The target is a putative ArsR-family transcriptional regulator from Clostridiaceae.

Target sequence: MKIVDIFKALADENRIKIIKMLACCDMCVCDICGNLNLSQPAVSHHLKILSDSGLLNTTRKGKWIYYSLNRETFNSLQNEIDILLTKPAECPYKKYDCECSGIFYDVVE

Starting minibinder sequence: GNSSAAESAKFKKTYKKVERMLRKSGRDEELEAFKKEVEEMKSPEAKLIIAQLWLIGIIIELLNQ

In silico complex, binder last:
């Protein structure tokens, strides 16, 4: 999993809206366009970006292609974030007695 | 099924984490928006995605400080 590519794919308000819609149900491009103020080519471009990052799956239903969330990718991303947010028992990179450090852990805990 | 039960457990853990982070930062209006958005979803799977998106958004903000 290339976490940087996933963060890049998520850094767009319309792509976040698409993901929220697909969290509710699988959709084709037409369904997504009906709920966004975007052209079909713009929506298709966003779907390619999301799919290329591993966030989406596709399924053919007749002549239509339906998009769904790759929920395993979201779970893997969360697991990486949880590891990042876990304060280690011992930090090999800095002293914990520094009064200016630790702000990040205070917010997440 | 079994995956739905696992996703419900993961949702509850993720929800609590986002709630704590927003409350600790004094972001009460966003906390209410988060709760409302989650409540609008019908399934634990959809609720989990919403909670995960909020967690990711909070982390991106912290990294940009």
């Amino acid at each position: 999993m290339k976490i940087v590519d996933i963060f890049k794919a998520l850094a767009d308000e319309n792509r976040i809206k698409i993901i929220k819609m697909l969290a509710c149900c699988d959709m084709c491009v037409c369904d997504i366009c009906g709920n966004l103020n975007l052209s079909q080519p713009a929506v298709s471009h966003h779907l390619k970006i999301l799919s290329d990052s591993g966030l989406l799956n596709t399924t053919r239903k007749g002549k239509w292609i339906y998009y769904s969330l790759n929920r395993e990718t979201f779970n893997s991303l969360q697991n990486e974030i949880d590891i990042l947010l876990t304060k280690p028992a011992e930090c090999p990179y800095k002293k914990y007695d520094c009064e200016c450090s630790g702000i990040f852990y205070d917010v997440v805990e | 099924g079994n995956s739905s039960a696992a996703e419900s457990a993961k949702f509850k853990k993720t929800y609590k984490k986002v709630e704590r982070m927003l409350r600790k930062s004094g972001r009460d209006e966003e906390l209410e928006a988060f709760k409302k958005e989650v409540e609008e979803m019908k399934s634990p799977e959809a609720k989990l995605i919403i909670a995960q998106l909020w967690l990711i958004g909070i982390i991106i903000e912290l990294l940009n400080q």

All structures and binding effects described here are computed predictions, and none has been measured.

## Variant 1: M41Y

M41Y is predicted to strengthen binding and becomes part of the parent sequence, the best design so far, on which each new variant is built. In this binder loop, both methionine and tyrosine lie against target C24, and the ring may offer a broader, more rigid surface. Elsewhere, binder L53 gains contact with target I16, while binder K10 loses its hydrogen bond to target N79.

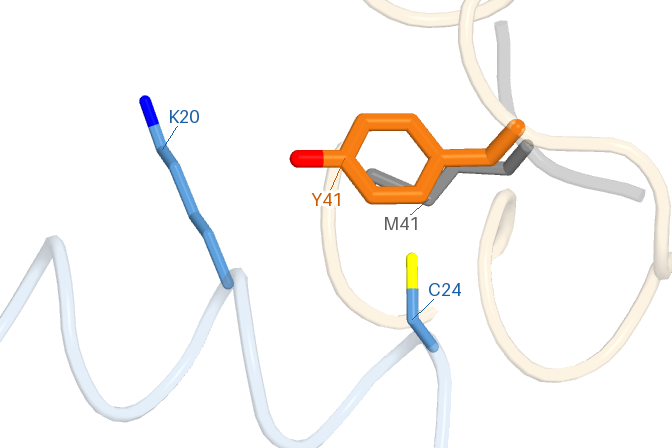
M41Y beside target K20 and C24, with the old side chain in gray, the new one in orange and target residues in blue. Only one of the repeated predictions is pictured each time, with dashes for its possible hydrogen bonds; the text goes by what most predictions agree on, which may be fewer bonds.

## Variant 2: K13R

Predicted binding is essentially unchanged by K13R, which is not retained. Neither lysine nor arginine at this position in binder helix 1 makes a lasting contact with the target.

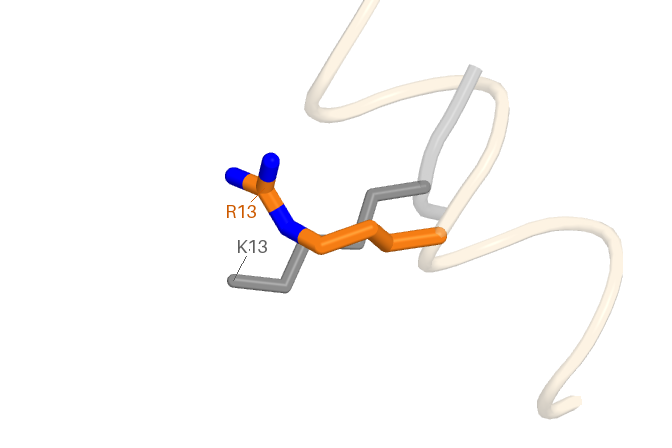
K13R, with no target residue close enough to be drawn.

## Variant 3: L53Y

The L53Y variant is predicted to bind far more weakly and is discarded. Leucine in binder helix 3 nestles against target I16, I19 and K20, whereas the tyrosine variant cannot be placed reliably on the target. A large ring with a polar hydroxyl probably does not fit this mostly nonpolar site.

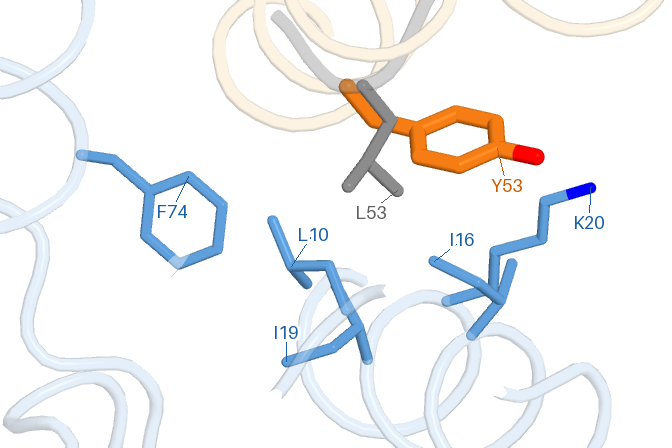
L53Y with target L10, I16, I19, K20 and F74.

## Variant 4: E37I/L53M

Together, E37I/L53M are predicted to weaken binding greatly, and neither is kept. Again the model finds no reliable binding arrangement. Isoleucine cannot form the salt bridge that E37, in binder helix 2, makes with target K20, and methionine replaces the branched leucine with a longer, more flexible chain. Either change, or both, could be responsible.

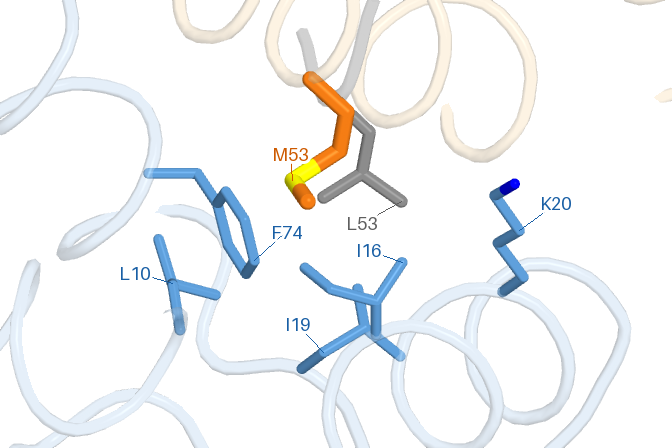
L53M with target L10, I16, I19, K20 and F74.

## Variant 5: Q52L

With Q52L, predicted binding stays about level, so the parent sequence stands. Glutamine in binder helix 3 touches target F74 and hydrogen-bonds to N75 and Q78; leucine simply rests against Q78. Helix 1 contacts also shift, with binder K13 taking over from K17 in the salt bridge to target D82. New nonpolar contacts may offset the lost hydrogen bonds.

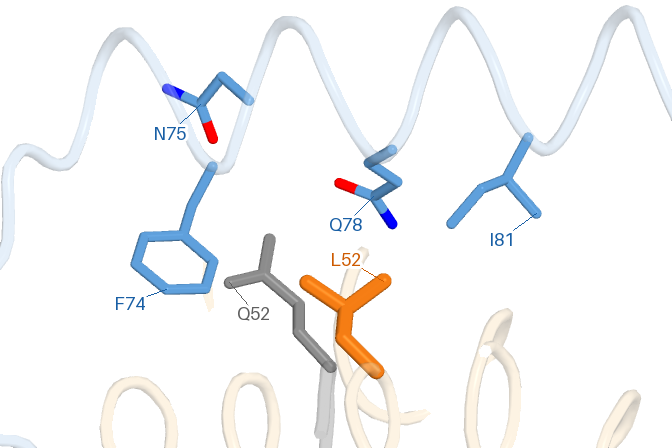
Q52L with target F74, N75, Q78 and I81.

## Variant 6: L62Y

L62Y has little predicted effect on binding and is set aside. In the parent sequence, this leucine near the end of binder helix 3 has no persistent target partner, and the larger tyrosine finds none either.

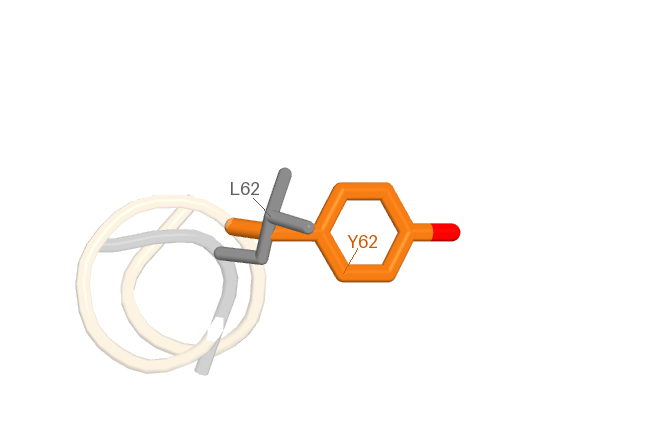
L62Y, with no target residue near enough to show.

## Variant 7: T14N/K17R

The T14N/K17R variant is predicted to bind more tightly and becomes the parent sequence, alongside Y41. Both replacements lie in binder helix 1. Asparagine preserves threonine's hydrogen bond to target Q78, though not its packing there. Arginine keeps lysine's salt bridge to target D82 and also lies against D82 and L85, plausibly because its long chain and flat charged group combine charge pairing with surface contact.

Binder K13 now pairs with D82 as well, and binder Q52 hydrogen-bonds to the backbone of target F74 and touches I81. Some contacts with target R71 and N75 are lost. Neither replacement is tested alone, so the gain belongs to the pair.

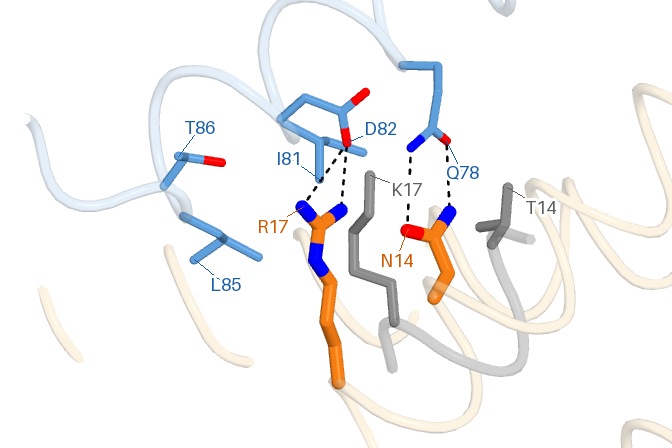
T14N/K17R with target Q78, I81, D82, L85 and T86.

## Variant 8: K13R/W54K

K13R/W54K leaves predicted binding much as it was, and the pair is not adopted. Binder position 13 trades its salt bridge to target D82 for glancing contacts with D82, T86 and E109. In helix 3, W54 only grazes target K20, and lysine makes no steady contact. Neither original side chain appears essential.

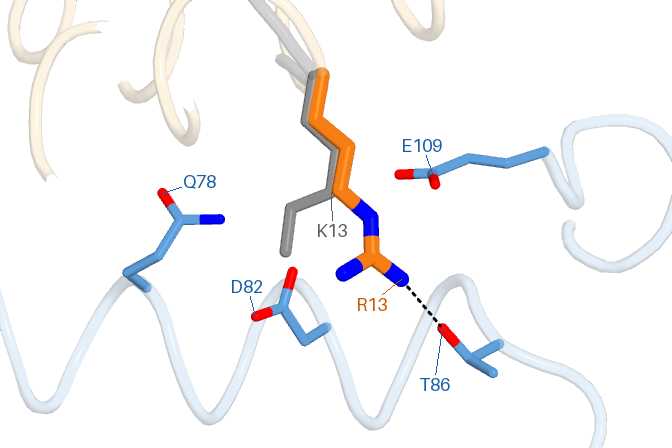
K13R with target Q78, D82, T86 and E109.

## Variant 9: I49V

No appreciable change in binding is predicted for I49V, and isoleucine stays. Valine at this helix 3 position meets the same target residues, A23, L69 and F74. This nonpolar patch seems to accept a slightly smaller branched side chain.

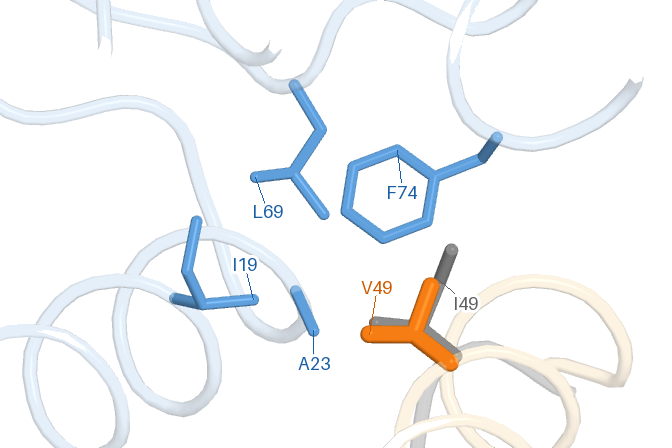
I49V with target I19, A23, L69 and F74.

## Variant 10: E37D/L53G

E37D/L53G is predicted to weaken binding sharply and is dropped. Aspartate keeps the salt bridge to target K20 but loses glutamate's packing against it. Where binder L53 contacts target L10, I16, I19 and K20, glycine only brushes I16, and binder A46 and I49 both lose touch with target A23. Glycine is the likelier cause, since it would leave a cavity and tends to destabilize helices, although the two replacements are not separated here.

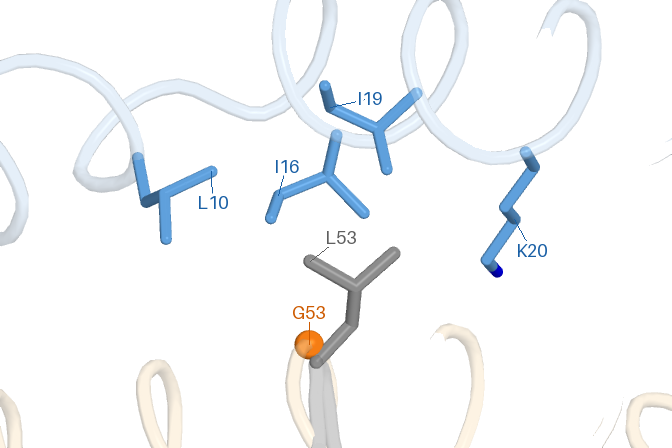
L53G with target L10, I16, I19 and K20.

## Variant 11: E37D/E40L

The E37D/E40L variant is predicted to bind about as well as the parent sequence, which is retained. D37 again holds the salt bridge to target K20, and binder Y41 gains packing against that lysine. Position 40, also in helix 2, stays clear of the target as either glutamate or leucine. The tolerance of aspartate here further implicates L53G in the preceding loss.

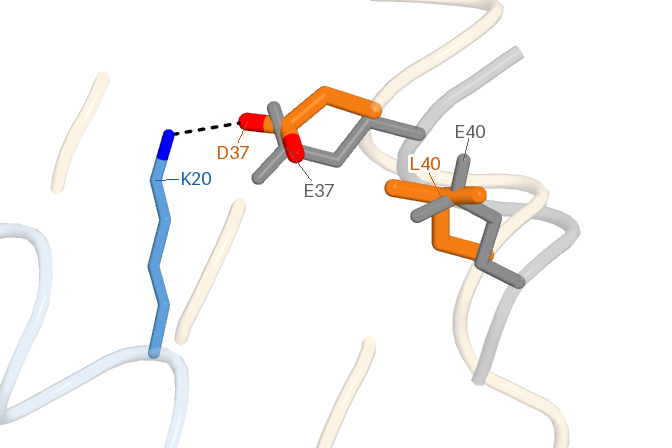
E37D/E40L with target K20.

## Variant 12: I60E

For I60E, the prediction is little change in binding, and the replacement is not carried forward. Glutamate in binder helix 3 lies against target F7, as isoleucine does. The position may be exposed enough for the carbon chain to touch the ring while the charge remains in water.

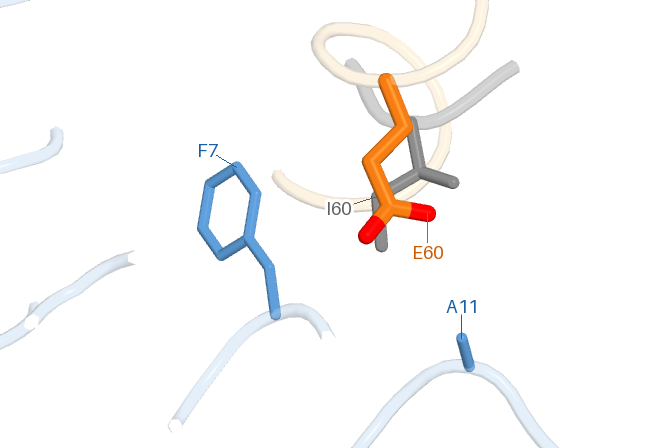
I60E with target F7 and A11.

## Variant 13: I49F

A variant carrying I49F is predicted to bind much more weakly, so I49 remains. Phenylalanine still contacts target A23, L69 and F74, while binder L55 loses contact with target L85. These contacts alone do not explain so large a drop. Since valine is tolerated, the ring may be too bulky to let helix 3 sit properly.

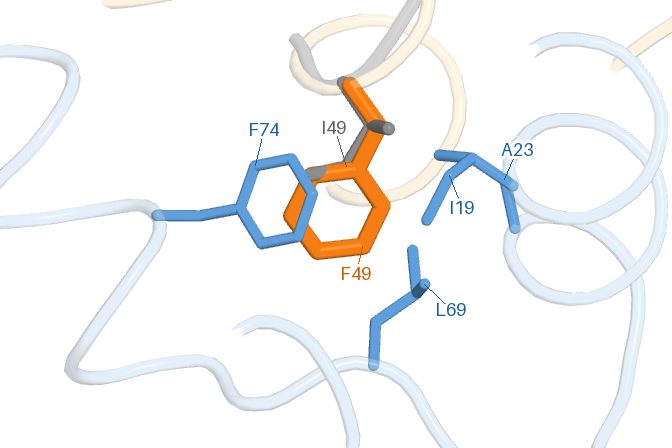
I49F with target I19, A23, L69 and F74.

## Variant 14: I60L

I60L makes no clear difference to predicted binding and is not kept. Leucine only skims target F7 and A11, where isoleucine rests against F7. Together with the glutamate result, this suggests that little depends on the exact side chain at binder position 60.

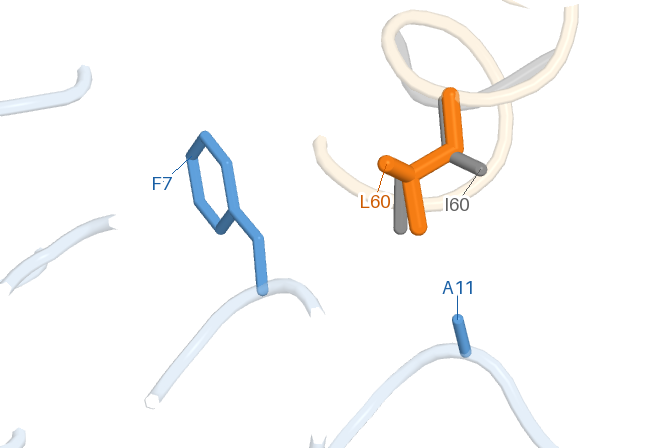
I60L with target F7 and A11.

## Variant 15: K13R

Tested alone on the parent sequence that now carries N14 and R17, K13R is predicted to leave binding about the same, and lysine is retained. Both side chains form a salt bridge with target D82, so arginine apparently adds nothing to the charge already present.

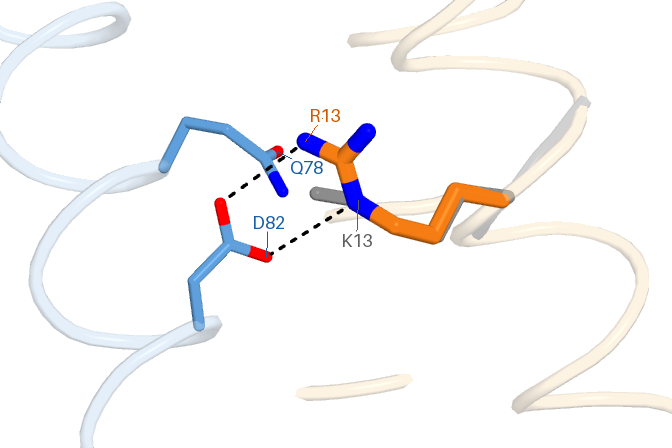
K13R with target Q78 and D82.

## Variant 16: I50Q

I50Q is predicted to weaken binding and is not adopted. Both residues at this helix 3 position lie against target K20, but with glutamine, binder L53 loses contact with target I16. A polar amide is probably a poorer partner for the carbon chain of K20 and may loosen the neighboring packing.

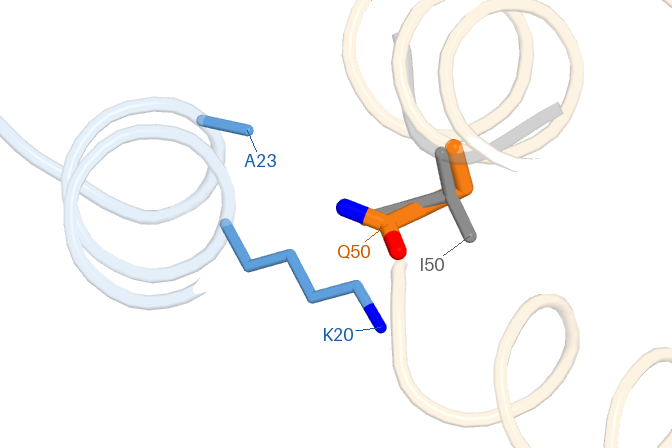
I50Q with target K20 and A23.

## Final design and target preferences

The best design carries T14N/K17R/M41Y and is predicted to bind far more tightly than the starting minibinder, with a confidently modelled interface.

Final sequence: GNSSAAESAKFKKNYKRVERMLRKSGRDEELEAFKKEVEEYKSPEAKLIIAQLWLIGIIIELLNQ

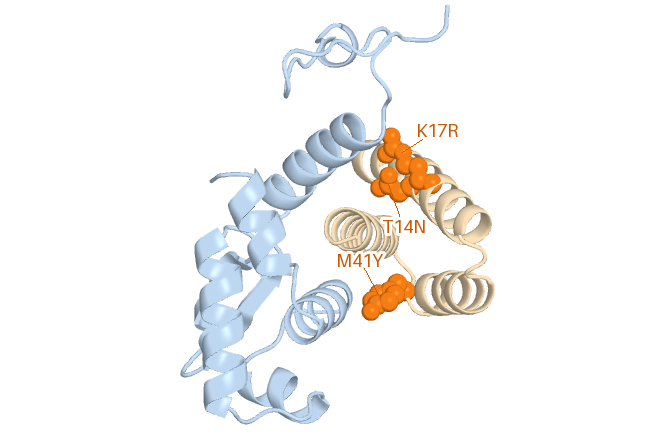
The final complex, with the target in pale blue, the binder in pale orange and side chains that differ from the start as orange spheres.

The predictions favor a core of aliphatic side chains on binder helix 3. Leucine suits position 53, against target L10, I16, I19 and K20. Position 49 takes isoleucine or valine against target A23, L69 and F74, and position 50 prefers isoleucine to glutamine beside target K20. Binder A46, L55, I56 and I59 extend this surface to target residues including F7, L77, I81 and L85, although their replacement is untested.

Around the core, the predictions favor the N14/R17 pair, facing target Q78 and D82, and tyrosine at binder position 41, which in the final model hydrogen-bonds to the backbone of target K20. Either acidic residue at position 37 can pair with the K20 side chain, and either lysine or arginine serves at position 13. Binder positions 40, 52, 54, 60 and 62 tolerate the replacements tried. The changes to avoid are aromatic bulk at 49 or 53, a polar side chain at 50 and probably glycine at 53, along with the E37I/L53M combination.